Student: The target is a PaaI family thioesterase from Rhizobium sp. TH135: MADLLPFELQPPILGQITLTASPTDDFHNLVGTVHGGWIMTMLDTAMALAAQTTLAAGEACMSHETSAKFVKPVRSNAGPVTITGRVISRGRSLITLDGQVQDQNGKLLAHGTSTCVVMAV

The starting minibinder is: SSPSENLRLFAQLLRDVVEAQAKGPEAIRELRRRVDEAKESAGPDEKPVYANVQRMLDRLLNQ

In silico complex, binder last:
């Protein structure tokens, strides 16, 4: 019980993270759709992890901007969704990312973008 | 530990998984053993991270 996170990671490739998660009743509004905050959290997590897989020793990144667009409602009882985050480009000091949320049939439910600034630590 | 520390732990383990995948199944088994040992001594905030990676490695070894 205490060993569970709200998502499962798939085996990664460099710069690309895929996770699956099931929305719960605790995150739905009065009409039975999942709050945007949960979706934003899942997208941000996937994109942040993807960026982190590209960092060298002694580097860190700080999220600068994260945004999302909701394409279809996500129902609290719909079963697992797939969240993918990927690095679009990595410059010297800036990483740009996108992410998407898909249902079990691959249909797009939401997508987002993020940037982070690379720093020495 | 803080959420940013767990994110960095996840990222380091994920980089290790990418490297092990390139080397083949024996490297994946060795990483699995190292993750088991690390989880044993990990605190309660880190154990879920290691558990998630254990399941990922098991899926890789079963494909």
């Amino acid at each position: 019980m205490a060993d569970l996170l709200p998502f499962e990671l798939q085996p990664p490739i460099l710069g690309q993270i895929t996770l699956t998660a099931s929305p719960t009743d605790d995150f739905h509004n009065l009409v039975g759709t999942v709050h945007g905050g949960w979706i934003m959290t899942m997208l941000d997590t996937a994109m942040a992890l993807a960026a982190q897989t590209t960092l060298a020793a002694g580097e860190a990144c700080m999220s600068h901007e994260t945004s999302a667009k909701f394409v279809k409602p996500v129902r609290s009882n719909a079963g697992p969704v797939t969240i993918t985050g990927r690095v679009i480009s990595r410059g010297r000091s800036l990483i740009t990312l996108d992410g998407q949320v898909q249902d079990q049939n691959g249909k797009l439910l939401a997508h987002g973008t993020s940037t982070c600034v690379v720093m020495a630590v | 530990s803080s959420p940013s520390e767990n994110l960095r732990l996840f990222a380091q383990l994920l980089r290790d998984v990418v490297e092990a995948q390139a080397k083949g199944p024996e490297a994946i088994r060795e990483l699995r053993r190292r993750v088991d040992e690390a989880k044993e001594s990990a605190g309660p905030d880190e154990k879920p991270v290691y558990a998630n990676v254990q399941r990922m490695l098991d899926r890789l070894l079963n494909q």

Tutor: All structures and binding effects here are computed, and would need confirming by experiment.

Student: Summarise what R15->S in the binder does to binding.

Tutor: Predicted binding is reduced. In helix 1, R15 hydrogen-bonds to the backbone of target Q52 and rests against T53, whereas serine only grazes Q52. It is probably too short for this site, so we keep arginine.

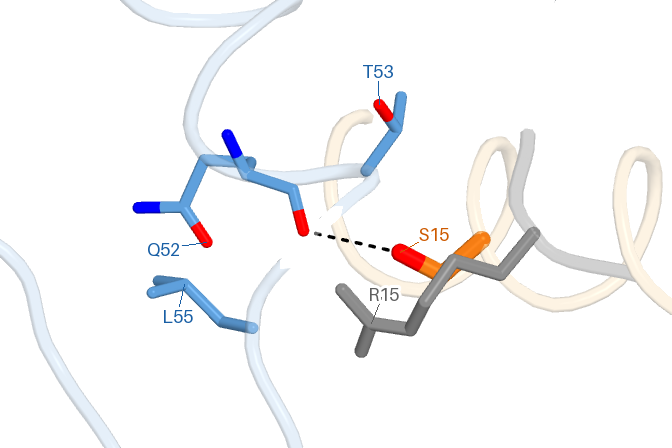
R15->S near target Q52, T53 and L55, with the old side chain gray, the new one orange and target residues blue. In every panel, a dashed line is a polar contact in that particular model; the text follows the consensus of the predictions, so the two can differ.

Student: Is R55->H an improvement or a regression?

Tutor: A large predicted regression. R55, in helix 3, forms a salt bridge with target E8, and the histidine mutant cannot be placed reliably. Shorter and mostly uncharged, histidine is likely a poor partner for that glutamate.

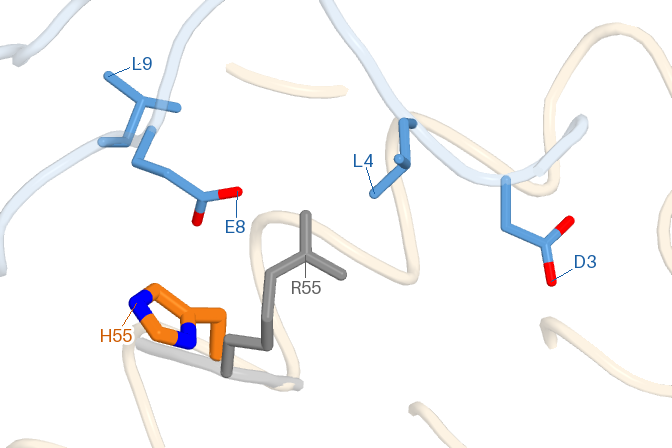
R55->H overlaid on the earlier design's pose, beside target E8 and L9.

Student: Before I order K47->Q, does it hurt binding?

Tutor: No, it is predicted to be essentially neutral. This helix 3 lysine only brushes target D3, and glutamine brushes A2 and D3, so the charge seems to matter little. The starting design remains the incumbent.

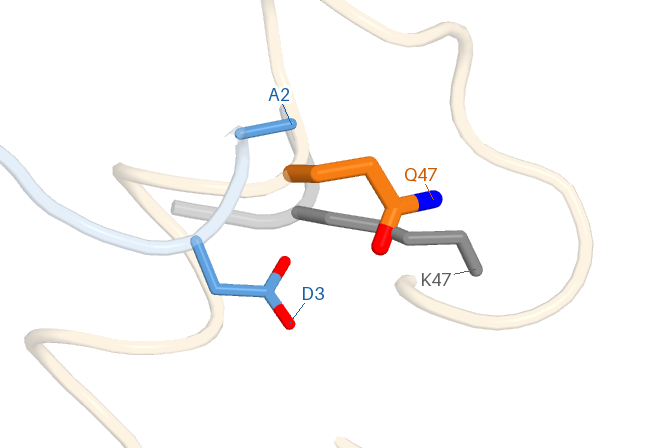
K47->Q beside target A2 and D3.

Student: What is your verdict on A51->G with L60->V?

Tutor: Neutral; predicted binding is flat. In helix 3, glycine gives up a marginal contact with target D3, while valine covers P11 as leucine did. Binder R59 also loses its salt bridge to target E8, at no evident net cost. Neither substitution is kept.

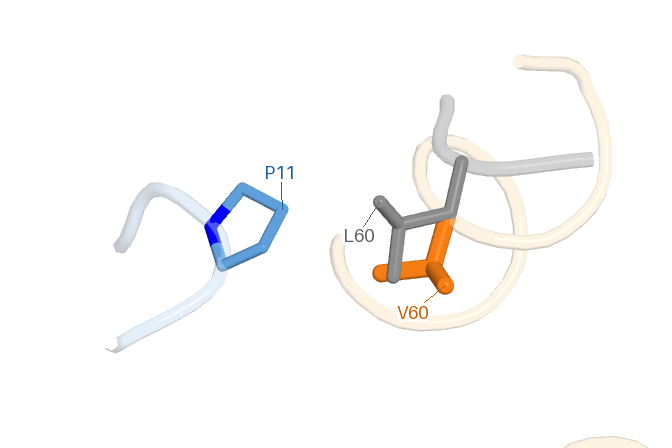
L60->V beside target P11.

Student: How does A11->G affect the favourability of binding?

Tutor: It goes up in the prediction, making this mutant the incumbent. A11 sits against target Q52, which glycine hardly reaches, but binder L14 gains contact with target L49 and binder R15 with L55. Removing the methyl may let helix 1 settle differently, though glycine usually costs helix stability.

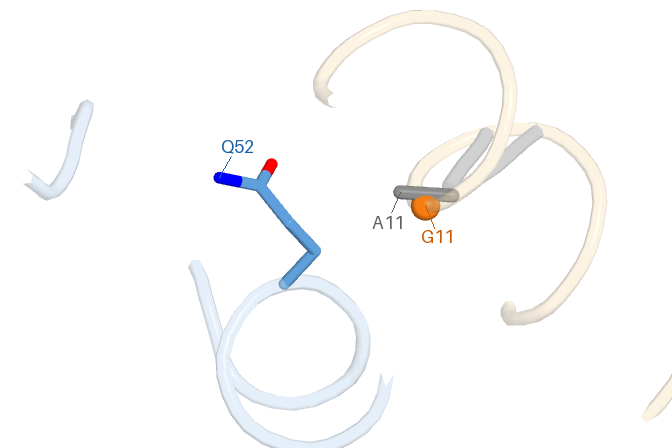
A11->G beside target Q52.

Student: Sum up the effect of L14->V.

Tutor: Predicted binding is enhanced, and valine is carried forward. In helix 1, leucine contacts target L9, P12, I17 and L49; valine keeps P12 and I17 and adds T53. This largely nonpolar patch may accommodate a compact side chain more easily.

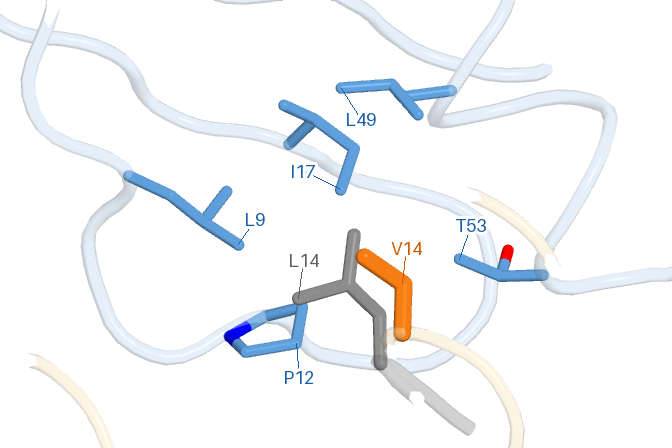
L14->V among target L9, P12, I17, L49 and T53.

Student: Does P3->F improve on the incumbent or fall behind?

Tutor: Neither; it is predicted to perform on par. Near the start of helix 1, proline has no lasting target contact here, and phenylalanine merely skims T45. The ring apparently finds little to bury against, and proline stays.

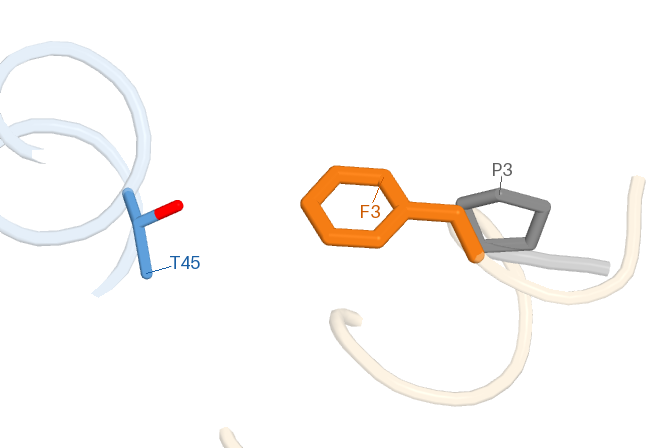
P3->F near target T45.

Student: Would ordering F10->M with Q12->P cost me binding?

Tutor: No, the pair is predicted to help, and becomes the incumbent. In helix 1, methionine retains phenylalanine's contacts with target F7, L9 and L49 but drops L5. Proline grazes target Q52, where glutamine had no stable contact. Binder P3 now meets target T41, while binder R15 loses its backbone hydrogen bond. Flexible methionine may fit better, or proline may reshape the helix; neither can be credited alone.

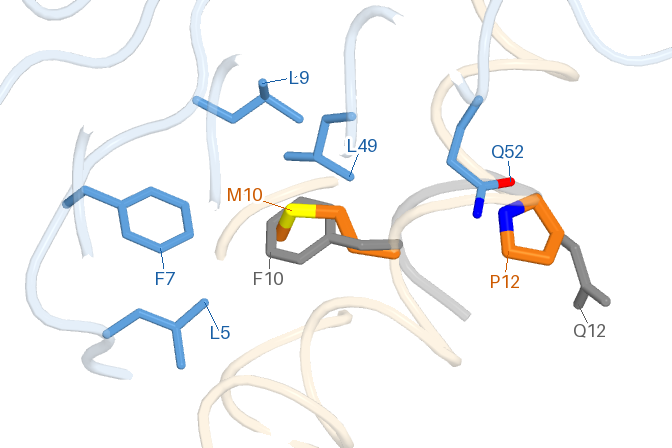
F10->M and Q12->P with target L5, F7, L9, L49 and Q52.

Student: How do you judge R15->V with V17->Y?

Tutor: Unfavourable; predicted binding goes down. Position 15 trades target L55 for Q52, and tyrosine lies against target P12 as valine did. Nearby, binder V18 loses target I13 and T53. Shortening R15 may again be costly, but tyrosine could share the blame.

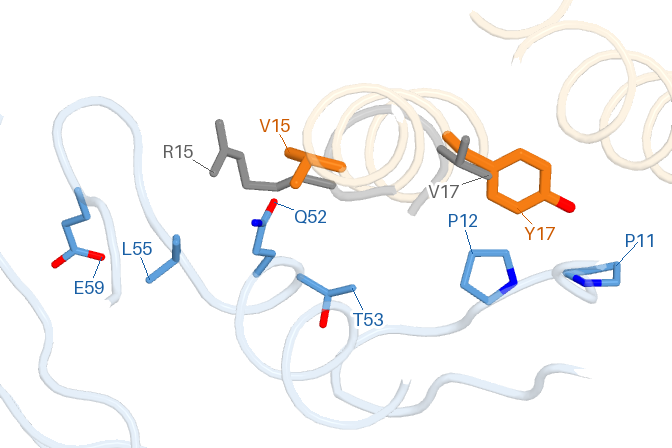
R15->V and V17->Y near target P12, Q52, T53 and L55.

Student: What do N52->Q and R59->T together do to the favourability of binding?

Tutor: It is predicted to fall. In helix 3, glutamine preserves asparagine's hydrogen bonds to the backbone of target F7 and L9. Threonine touches target P11 but forfeits arginine's salt bridge with E8 and hydrogen bonds to Q10 and the L9 backbone. That loss is a plausible cause, though the pair does not isolate it.

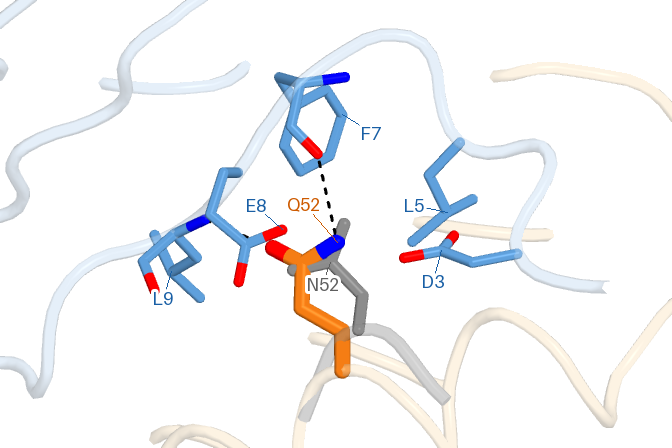
N52->Q beside target L5, F7, E8 and L9.

Student: Summarise the consequence of M10->I with M56->Y.

Tutor: Predicted binding is greatly reduced, with no trustworthy pose. In the incumbent, M10 nestles against target F7, L9 and L49, and M56 in helix 3 lies along target L9 through P12. Branched isoleucine or bulky tyrosine may fit poorly where methionine can bend, but either or both could be responsible.

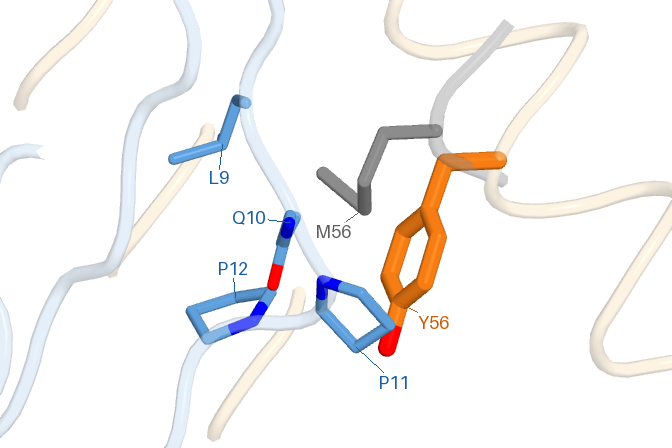
M56->Y beside target L9, Q10, P11 and P12.

Student: Is N6->L a step forward or back?

Tutor: Neither; the prediction is level. This helix 1 asparagine skims target L5. Leucine gains a nonpolar contact with target F7, but binder P3 loses T41, perhaps offsetting it. The incumbent stands.

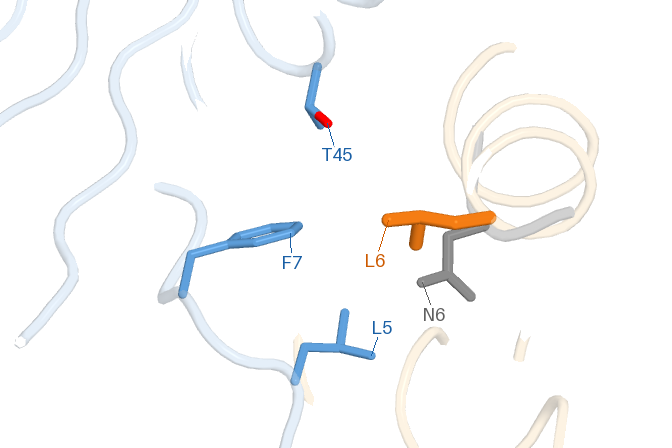
N6->L near target L5, F7 and T45.

Student: If I order N52->Y, does binding suffer?

Tutor: Yes, it is predicted to suffer badly. Tyrosine keeps the hydrogen bond to the target's F7 backbone but loses the one to L9. Binder M10 also loses target F7, and binder V14 loses L9. The ring probably crowds a loop that a small amide can bridge.

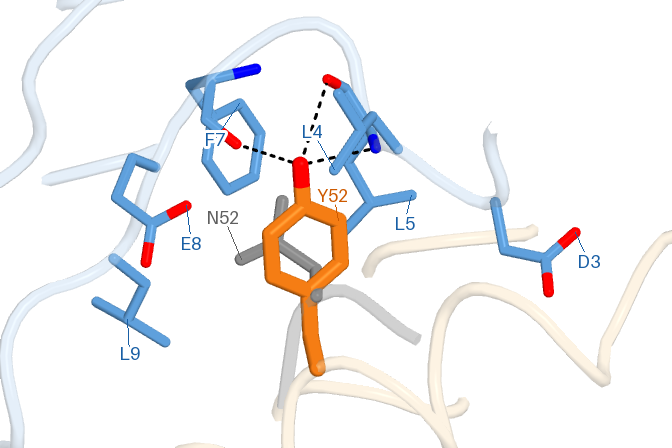
N52->Y beside target L5, F7, E8 and L9.

Student: Your verdict on V14->A?

Tutor: Neutral; predicted binding holds steady. Valine in the incumbent contacts target L9, I17, L49 and T53, while alanine only brushes P12, I17 and T53. The thinner contacts don't explain the tie, but it fits a preference for something smaller than leucine. Valine stays.

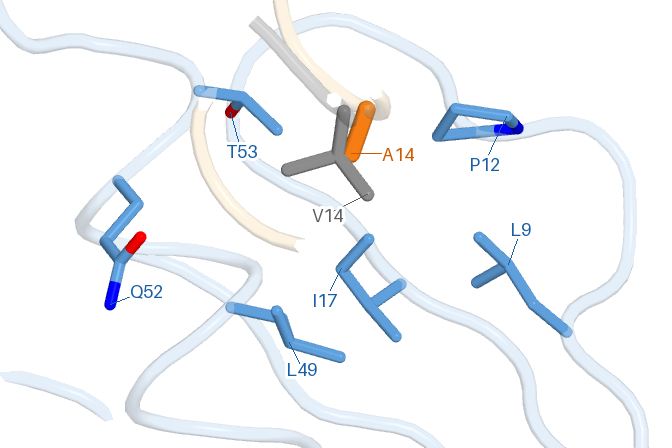
V14->A among target L9, P12, I17, L49 and T53.

Student: How does favourability respond to L7->F with P48->L?

Tutor: It drops in the prediction. In helix 1, phenylalanine keeps target T45 and gains F7, but loses A48 and L49. In helix 3, leucine adds target L4 to proline's D3 and L5, while neighbouring binder V49 loses L5. Extra bulk may disturb the fit at either position.

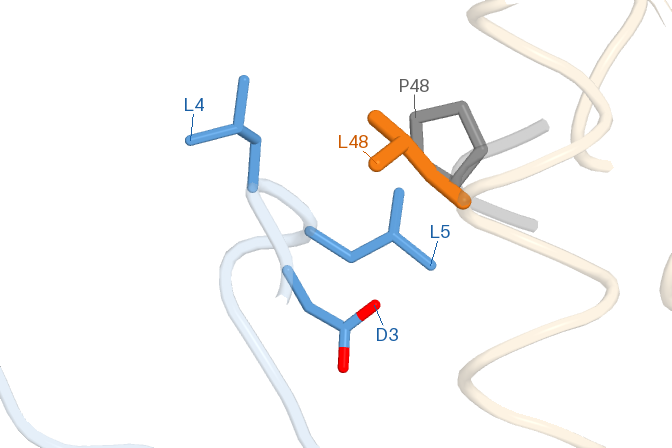
P48->L beside target D3, L4 and L5.

Student: Summarise the effect of R59->F.

Tutor: Predicted binding is reduced. Like threonine, phenylalanine rests on target P11 but cannot reproduce arginine's polar links to E8, L9 and Q10. Binder N52 also loses its hydrogen bond to the target's F7 backbone. This site seems to prefer a long hydrogen-bond donor.

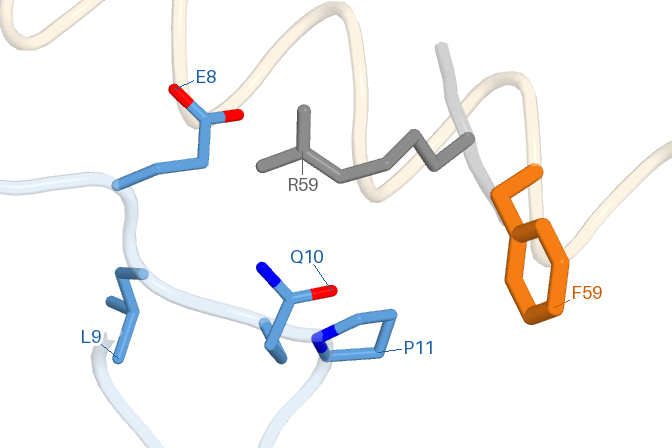
R59->F beside target E8, L9, Q10 and P11.

Student: Which design is best overall?

Tutor: The incumbent with F10->M, A11->G, Q12->P and L14->V, predicted to bind far better than the start, with a confidently modelled interface: SSPSENLRLMGPLVRDVVEAQAKGPEAIRELRRRVDEAKESAGPDEKPVYANVQRMLDRLLNQ

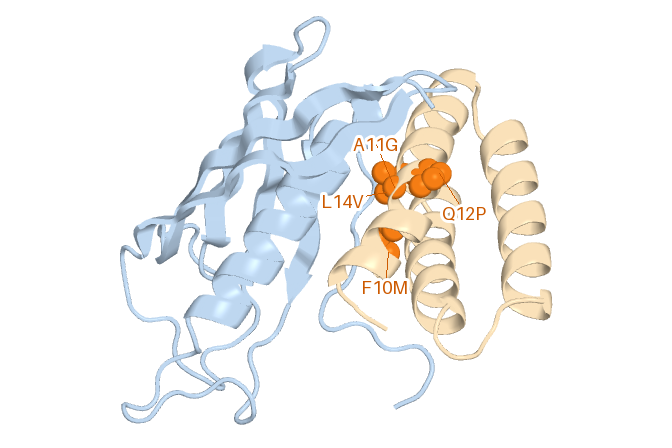
The final complex, target pale blue and binder pale orange, with side chains that differ from the start as orange spheres.

Student: What does this target want from a binder?

Tutor: The predictions favour modestly sized nonpolar side chains on helix 1: L7 against target T45, A48 and L49, M10 against F7, L9 and L49, and valine or alanine at 14. They also favour glycine at 11 and the long R15. Binder V17, V18 and Q21 meet target P12.

Helix 3 follows the target's N-terminal loop, where the predictions favour N52 for backbone hydrogen bonds and R55 and R59 beside target E8. Binder P48 and V49 cover target L5, and M56 and L60 cover P11.

They disfavour shortening R15, replacing R55 or R59, and, strongly, tyrosine at 52. Aromatics at 7, 17 and 56 are suspect too, though each appears only alongside another substitution. Added hydrophobic bulk at 3 or 6 brings no predicted gain.